The target is a protein from Pantoea annotated as a superoxide dismutase, or possibly one domain of it. The site is a largely nonpolar helical surface together with the strands beside it, with charged side chains at either end.

Target sequence: MKFLVLLTPVAGRDPAEFRPYAVAEMQAVWNDYKAGALREIYFSPSPLIVSVIYETSARDELETLVARLPMVEADLLSVQIVEMGPMHSFEVLFAPTAA

The starting design is a 93-residue minibinder: DVEEENFELDDERDLRFALRMMRWFFEFLGEDGVLFDADLVIINVRIGDKTVTLVVEDNRIYVYVYRNGEEIEEYENVTFDEYLEIVEEVLSQ

The binder presents its first strand, its first helix and the loop that follows to a stretch of the target running from Phe18 to Lys34, and its helix also reaches target Ile41 and Phe43. All structures and binding effects here are computed, not measured. Each mutant changes binder residues in the parent, the best design so far.

The first mutant combines E5Q and A18F. In the parent, strand residue Glu5 lies against target Val23 and Gln27, and helix residue Ala18 against target Trp30. Predicted binding is about the same. Both new side chains keep those partners, so apparently neither the charge at 5 nor the small size at 18 is essential. The parent stays.

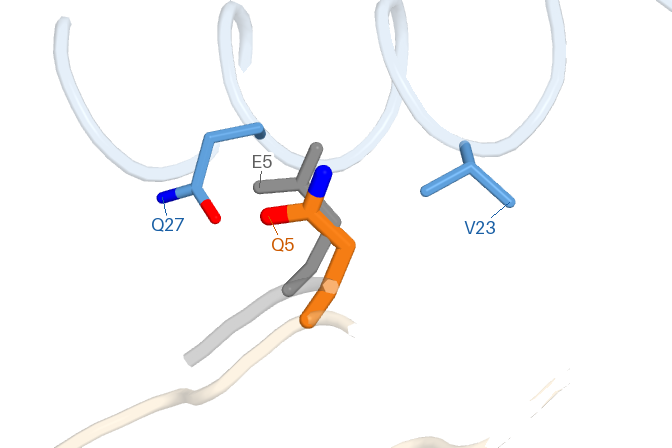
E5Q beside target Val23 and Gln27, with the old side chain gray, the new one orange and target residues blue. In every panel, a dashed line is a polar contact in that particular model; the text goes by what most predictions agree on, which may be fewer bonds.

Next come F25N and F28N, both in the helix. Phe25 touches target Glu25 and Met26, while Phe28 sits among target Phe18, Phe43, Leu48 and Met71. The pair comes out behind in the prediction and is dropped. Asn25 retains only Met26, and Asn28 only Leu48. Small polar amides probably cover this greasy patch poorly, although the loss cannot be divided between them.

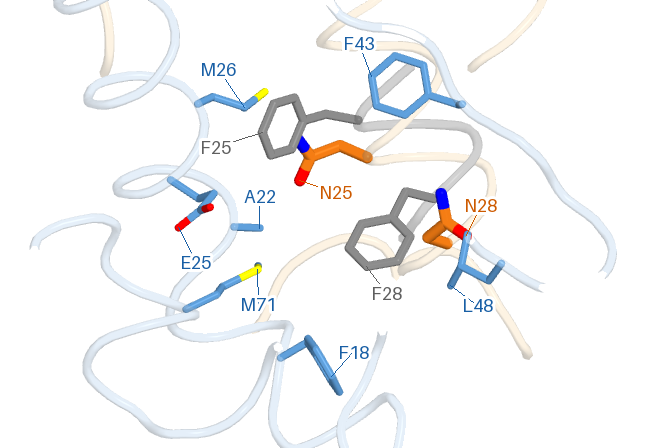
F28N and F25N amid target Phe18, Glu25, Met26, Phe43, Leu48 and Met71.

E3Q, W24I and V34K alter strand, helix and loop, where the old residues meet target Val23, Phe43 and Arg19, respectively. Predicted binding is stronger, and this mutant becomes the parent. Gln3 keeps Val23, and binder Lys34 keeps a backbone hydrogen bond to Arg19. Ile24 now spans target Ile41, Tyr42 and Phe43, and binder Glu27 also reaches Phe43. A compact branched side chain may fit this strand better than an indole, but no change is tested alone.

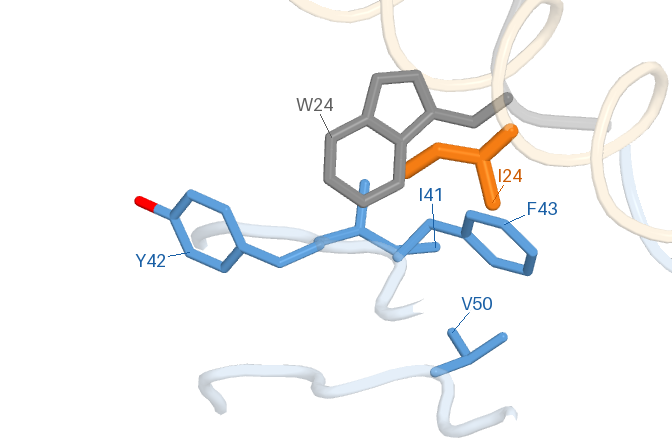
W24I beside target Ile41, Tyr42, Phe43 and Val50.

Consider F7Y, E27D and E31R. Strand residue Phe7 rests on target Met26, Gln27 and Trp30, Glu27 on target Phe43, and loop residue Glu31 just grazes target Arg19. The prediction is essentially level, so the parent stays. Tyr7 loses Met26, Asp27 keeps Phe43, and Arg31 finds no lasting partner. The charge reversal at 31 is probably tolerated because it lies at the margin.

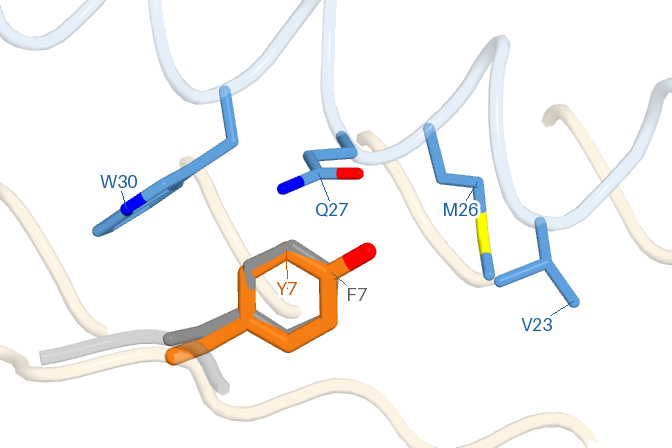
F7Y with target Val23, Met26, Gln27 and Trp30.

Q3A, E27A and E31S shorten the side chains that touch target Val23, touch Phe43 and skim Arg19, in that order. The calculation has no real preference, and the changes are not kept. The alanines hold the same partners, while Ser31 only brushes target Pro15. Long polar side chains seem to add little at these positions.

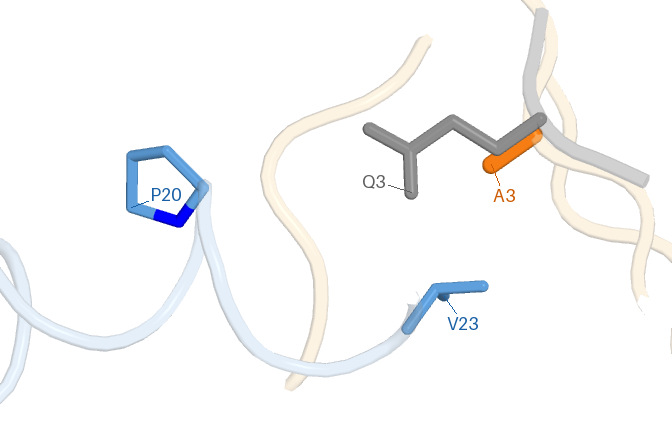
Q3A near target Pro20 and Val23.

Now take M21F, K34Y and F36E. Helix residue Met21 nestles against target Met26, Val29 and Trp30. In the loop, binder Lys34 makes its backbone hydrogen bond to target Arg19, and Phe36 covers target Ala22, Val23 and Met26. The result is a large predicted loss, and the mutant is discarded. Phe21 trades Trp30 for target Ile41, and neither Tyr34 nor Glu36 holds a stable contact. A carboxylate is a poor substitute for a ring on nonpolar surface, though any of the changes could contribute.

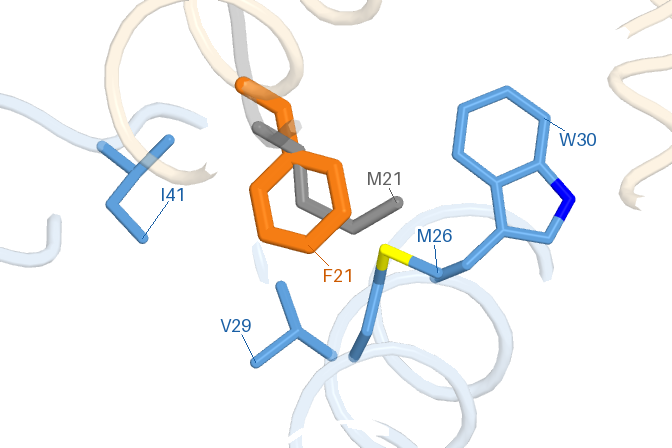
M21F among target Met26, Val29, Trp30 and Ile41.

F25M, E27Y and L29A all lie in the helix. Phe25 contacts target Glu25 and Met26, Glu27 target Phe43, and Leu29 target Phe18, Arg19 and Ala22. Predicted binding hardly moves, and the parent remains. Met25 adds target Ala22 and Met71, Tyr27 stays on Phe43, and Ala29 keeps only a backbone hydrogen bond to Arg19. The flexible methionine may make up for the surface that alanine gives away.

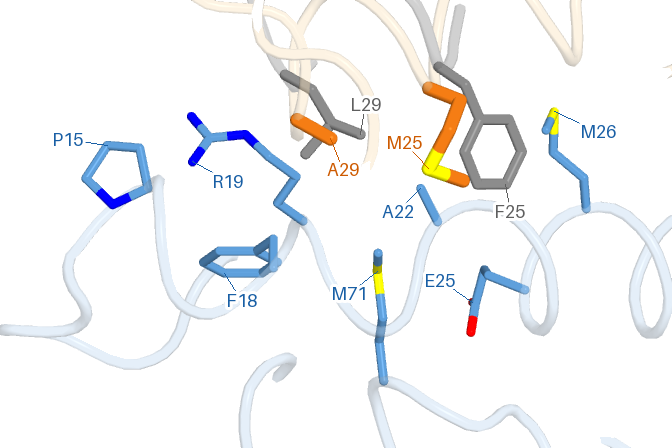
F25M and L29A with target Phe18, Arg19, Ala22, Glu25, Met26 and Met71.

Another mutant carries F17L, L29F and D37V. Helix residue Phe17 reaches target Val29, Trp30, Tyr33, Leu38, Glu40 and Ile41. Leu29 meets target Phe18, Arg19 and Ala22, and loop residue Asp37 target Arg19 and Pro20. The combination is disfavored by the calculation and set aside. Leu17 holds only Trp30 and Tyr33, Phe29 adds target Met71, and Val37 shifts to Ala22. An underfilled pocket at 17 is a plausible cause, as is the loss of backbone hydrogen bonds to Arg19.

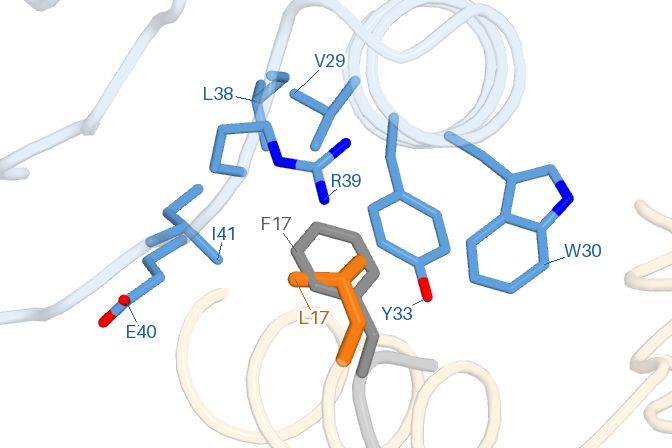
F17L facing target Val29, Trp30, Tyr33, Leu38 and Ile41.

E8W and F25H pair a strand position at the fringe of target Trp30 and Lys34 with the ring over target Glu25 and Met26. The mutant roughly ties in the prediction and is not adopted. Trp8 remains peripheral, and His25 touches target Ala22 and Met26. Position 25 thus seems able to accept a more polar ring.

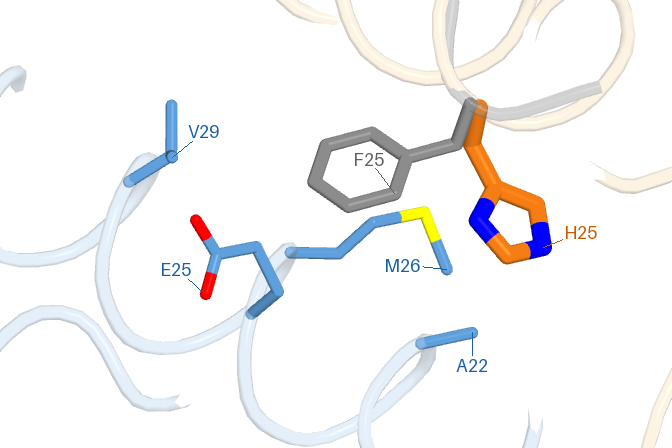
F25H beside target Ala22, Glu25, Met26 and Val29.

Turn to D14I and F36W. Helix residue Asp14 lies against target Trp30 and Tyr33, hydrogen bonds to that tyrosine and forms a salt bridge with target Lys34. Phe36 covers target Ala22, Val23 and Met26. Predicted binding is far weaker, and the parent stands. The binder cannot be placed reliably, so no new contacts can be read. Lost polar bonds at 14 and crowding at 36 are both possible explanations.

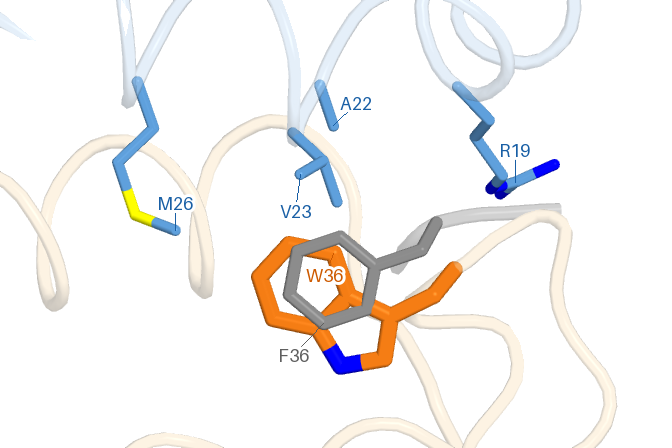
F36W with target Arg19, Ala22, Val23 and Met26.

E8Q, E27H and L35I follow. Glu8 skims target Trp30 and Lys34, Glu27 leans on target Phe43, and loop residue Leu35 grazes target Arg19 and Ala22. There is no appreciable predicted gain or loss, and nothing is carried forward. His27 keeps Phe43, while Gln8 and Ile35 stay marginal, as might be expected of mild changes at the rim.

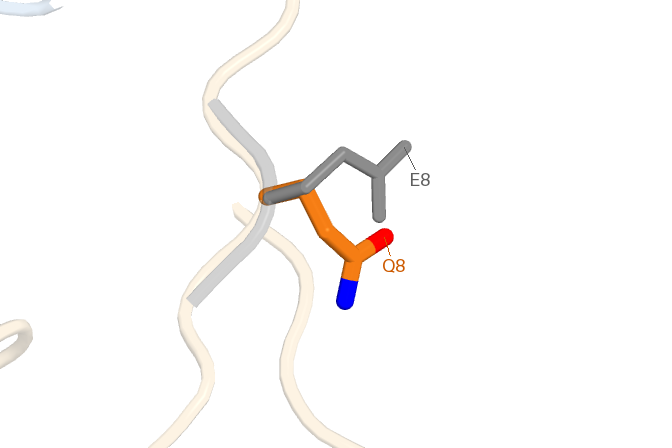
E8Q, with no target residue near enough to draw.

D14N and F17M act on adjacent helical turns. Asp14 bonds to target Tyr33 and Lys34, and Phe17 fills the space between target Trp30, Tyr33, Leu38 and Ile41. This mutant comes out far behind in the prediction and is dropped. The modelled complex is too uncertain to show why. Asparagine removes a charge and methionine a broad ring, and either or both may matter.

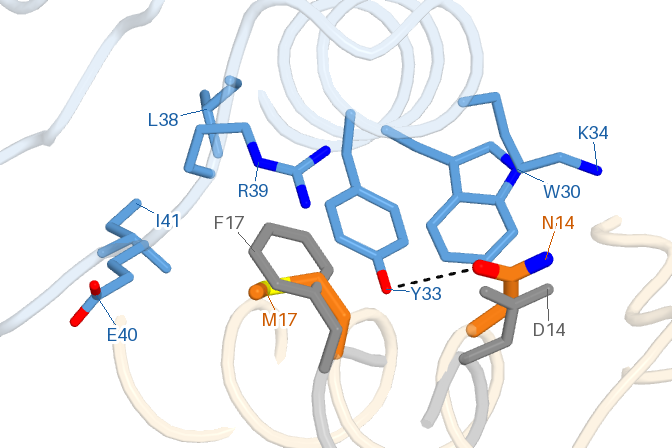
F17M and D14N near target Trp30, Tyr33, Lys34, Leu38 and Ile41.

N6I and D14S replace a strand asparagine that scarcely reaches target Gln27 and the aspartate bonded to target Tyr33 and Lys34. Predicted binding is weaker, so the parent is retained. Ile6 stays peripheral, while Ser14 loses both bonds and only brushes target Trp30 and Tyr33. This points to position 14, where serine is probably too short, without excluding an effect at 6.

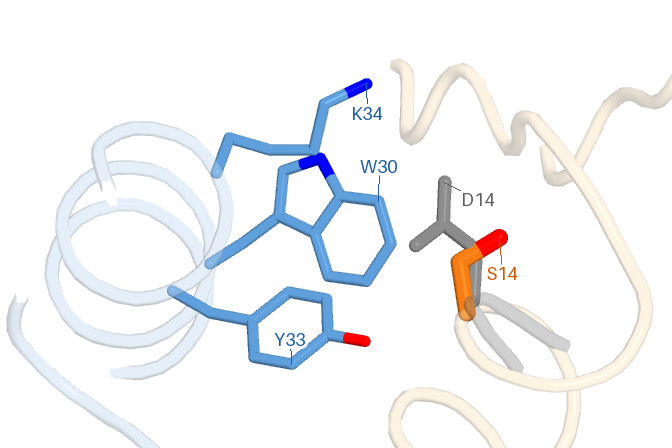
D14S beside target Trp30, Tyr33 and Lys34.

With A18I and I43L, the old residues are Ala18, against target Trp30, and Ile43, in the second strand at the edge of target Met26. The calculation favors the mutant, which becomes the parent. Ile18 stays on Trp30, Leu43 and binder Val41 now meet target Val23, and Asp14 lies against its partner, target Lys34. Better nonpolar fit is the likely reason. The credit cannot be assigned, and bulk at 18 may not suffice, since the mutant with A18F was level.

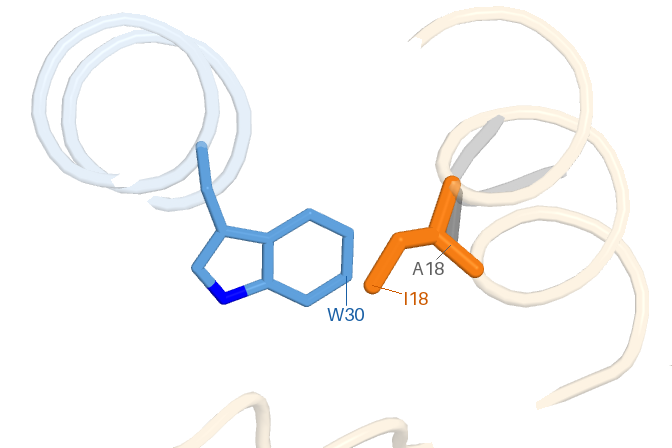
A18I against target Trp30.

L9N and E27T change a strand leucine on target Trp30 and the helix glutamate on target Phe43. A large predicted loss follows, and neither change is kept. Thr27 still meets Phe43, but Asn9 has no persistent partner, and binder Glu5 and Phe7 lose target Val23 and Gln27, respectively. Since position 27 has accepted varied residues, the likelier cause is L9N, which may loosen the strand's hold.

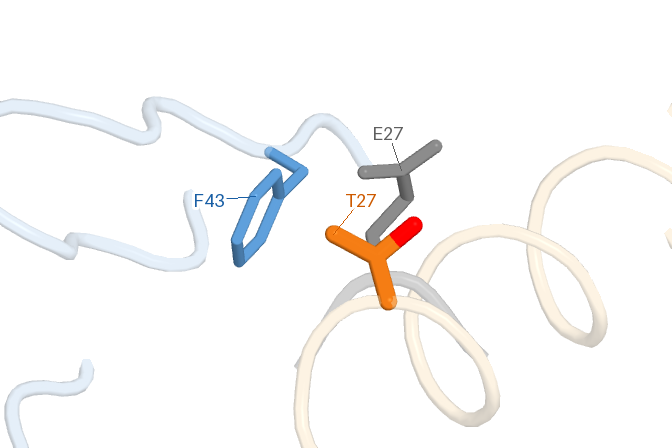
E27T next to target Phe43.

Next are D14Q, E27Y and F28W. Asp14 bonds to target Tyr33 and Lys34, Glu27 touches target Phe43, and Phe28 sits among target Pro9, Phe18, Phe43 and Leu48. Predicted binding is about unchanged, and the parent stays. Gln14 lies against target Trp30 and Tyr33 and hydrogen bonds to target Lys34. Tyr27 keeps Phe43, and Trp28 gives up Pro9 but adds target Val50, Met71 and Leu77. A neutral residue that reaches the lysine may therefore serve at 14, although the larger ring could be masking a cost.

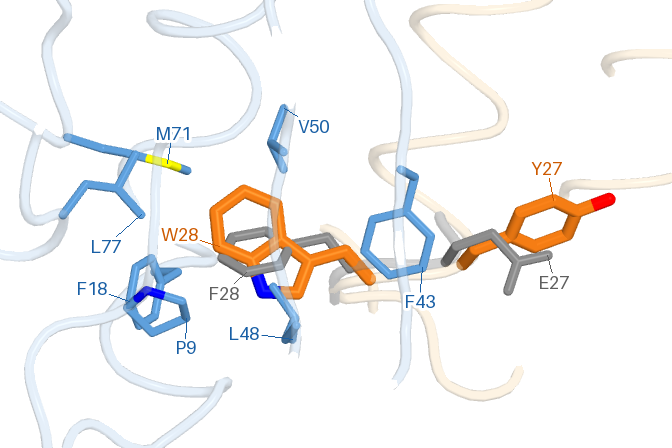
F28W and E27Y with target Pro9, Phe18, Phe43, Leu48, Val50, Met71 and Leu77.

Consider D10Y, M21Q and L43K. Loop residue Asp10 forms a salt bridge with target Lys34, Met21 contacts target Met26, Val29 and Trp30, and Leu43 touches target Val23. The mutant is strongly disfavored by the calculation. Tyr10 loses the salt bridge, Gln21 hydrogen bonds to the Met26 backbone but leaves Trp30, and Lys43 only grazes Met26. Removing a charge pair and making nonpolar contacts polar could each be costly.

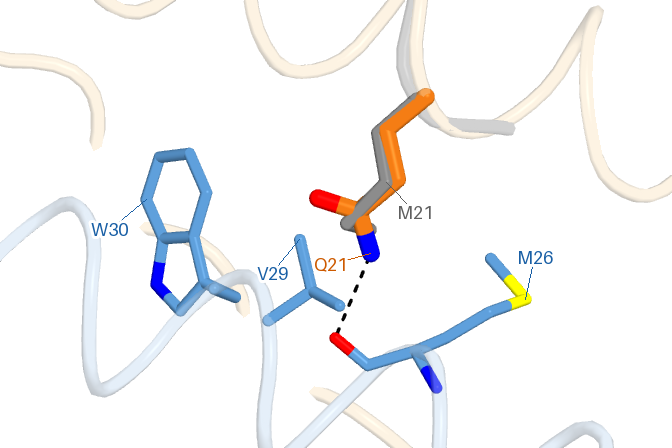
M21Q among target Met26, Val29 and Trp30.

The best design overall thus carries E3Q, A18I, W24I, V34K and I43L. It comes out ahead of the start in the prediction, with a confidently modelled interface.

Final sequence: DVQEENFELDDERDLRFILRMMRIFFEFLGEDGKLFDADLVILNVRIGDKTVTLVVEDNRIYVYVYRNGEEIEEYENVTFDEYLEIVEEVLSQ

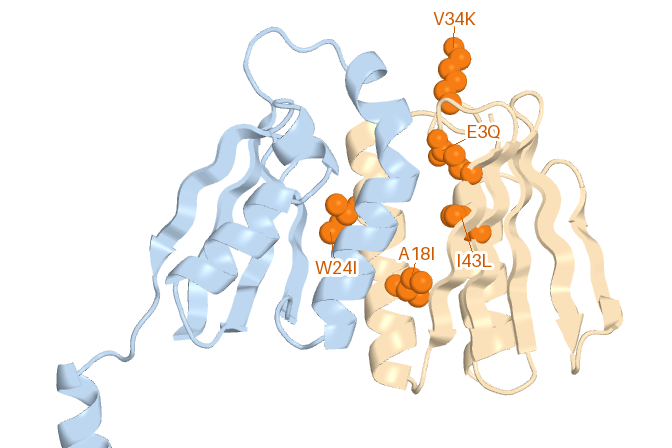
The final complex, with the target pale blue, the binder pale orange and side chains that differ from the start as orange spheres.

For this target, the predictions favor broad nonpolar coverage with polar bonds at the ends, though each position's role is inferred from combined changes. Binder Phe7, Leu9, Phe17, Ile18 and Met21 surround target Trp30. Binder Phe36 and Leu43 cover target Val23, while a branched aliphatic residue at 24 and a large aromatic one at 28 suit the surface around target Phe43. At one end, target Tyr33 and Lys34 are best served by binder Asp10 and by aspartate, or perhaps glutamine, at 14. At the other, binder positions 29 and 34 make backbone hydrogen bonds to target Arg19.

Binder positions 3, 8, 27 and 31 appear permissive, and 25 accepts methionine or histidine. The calculations argue against polar or charged replacements at 9, 21, 28, 36 and 43, against giving up the ring at 17, and against residues at 14 that cannot bond to the target's lysine.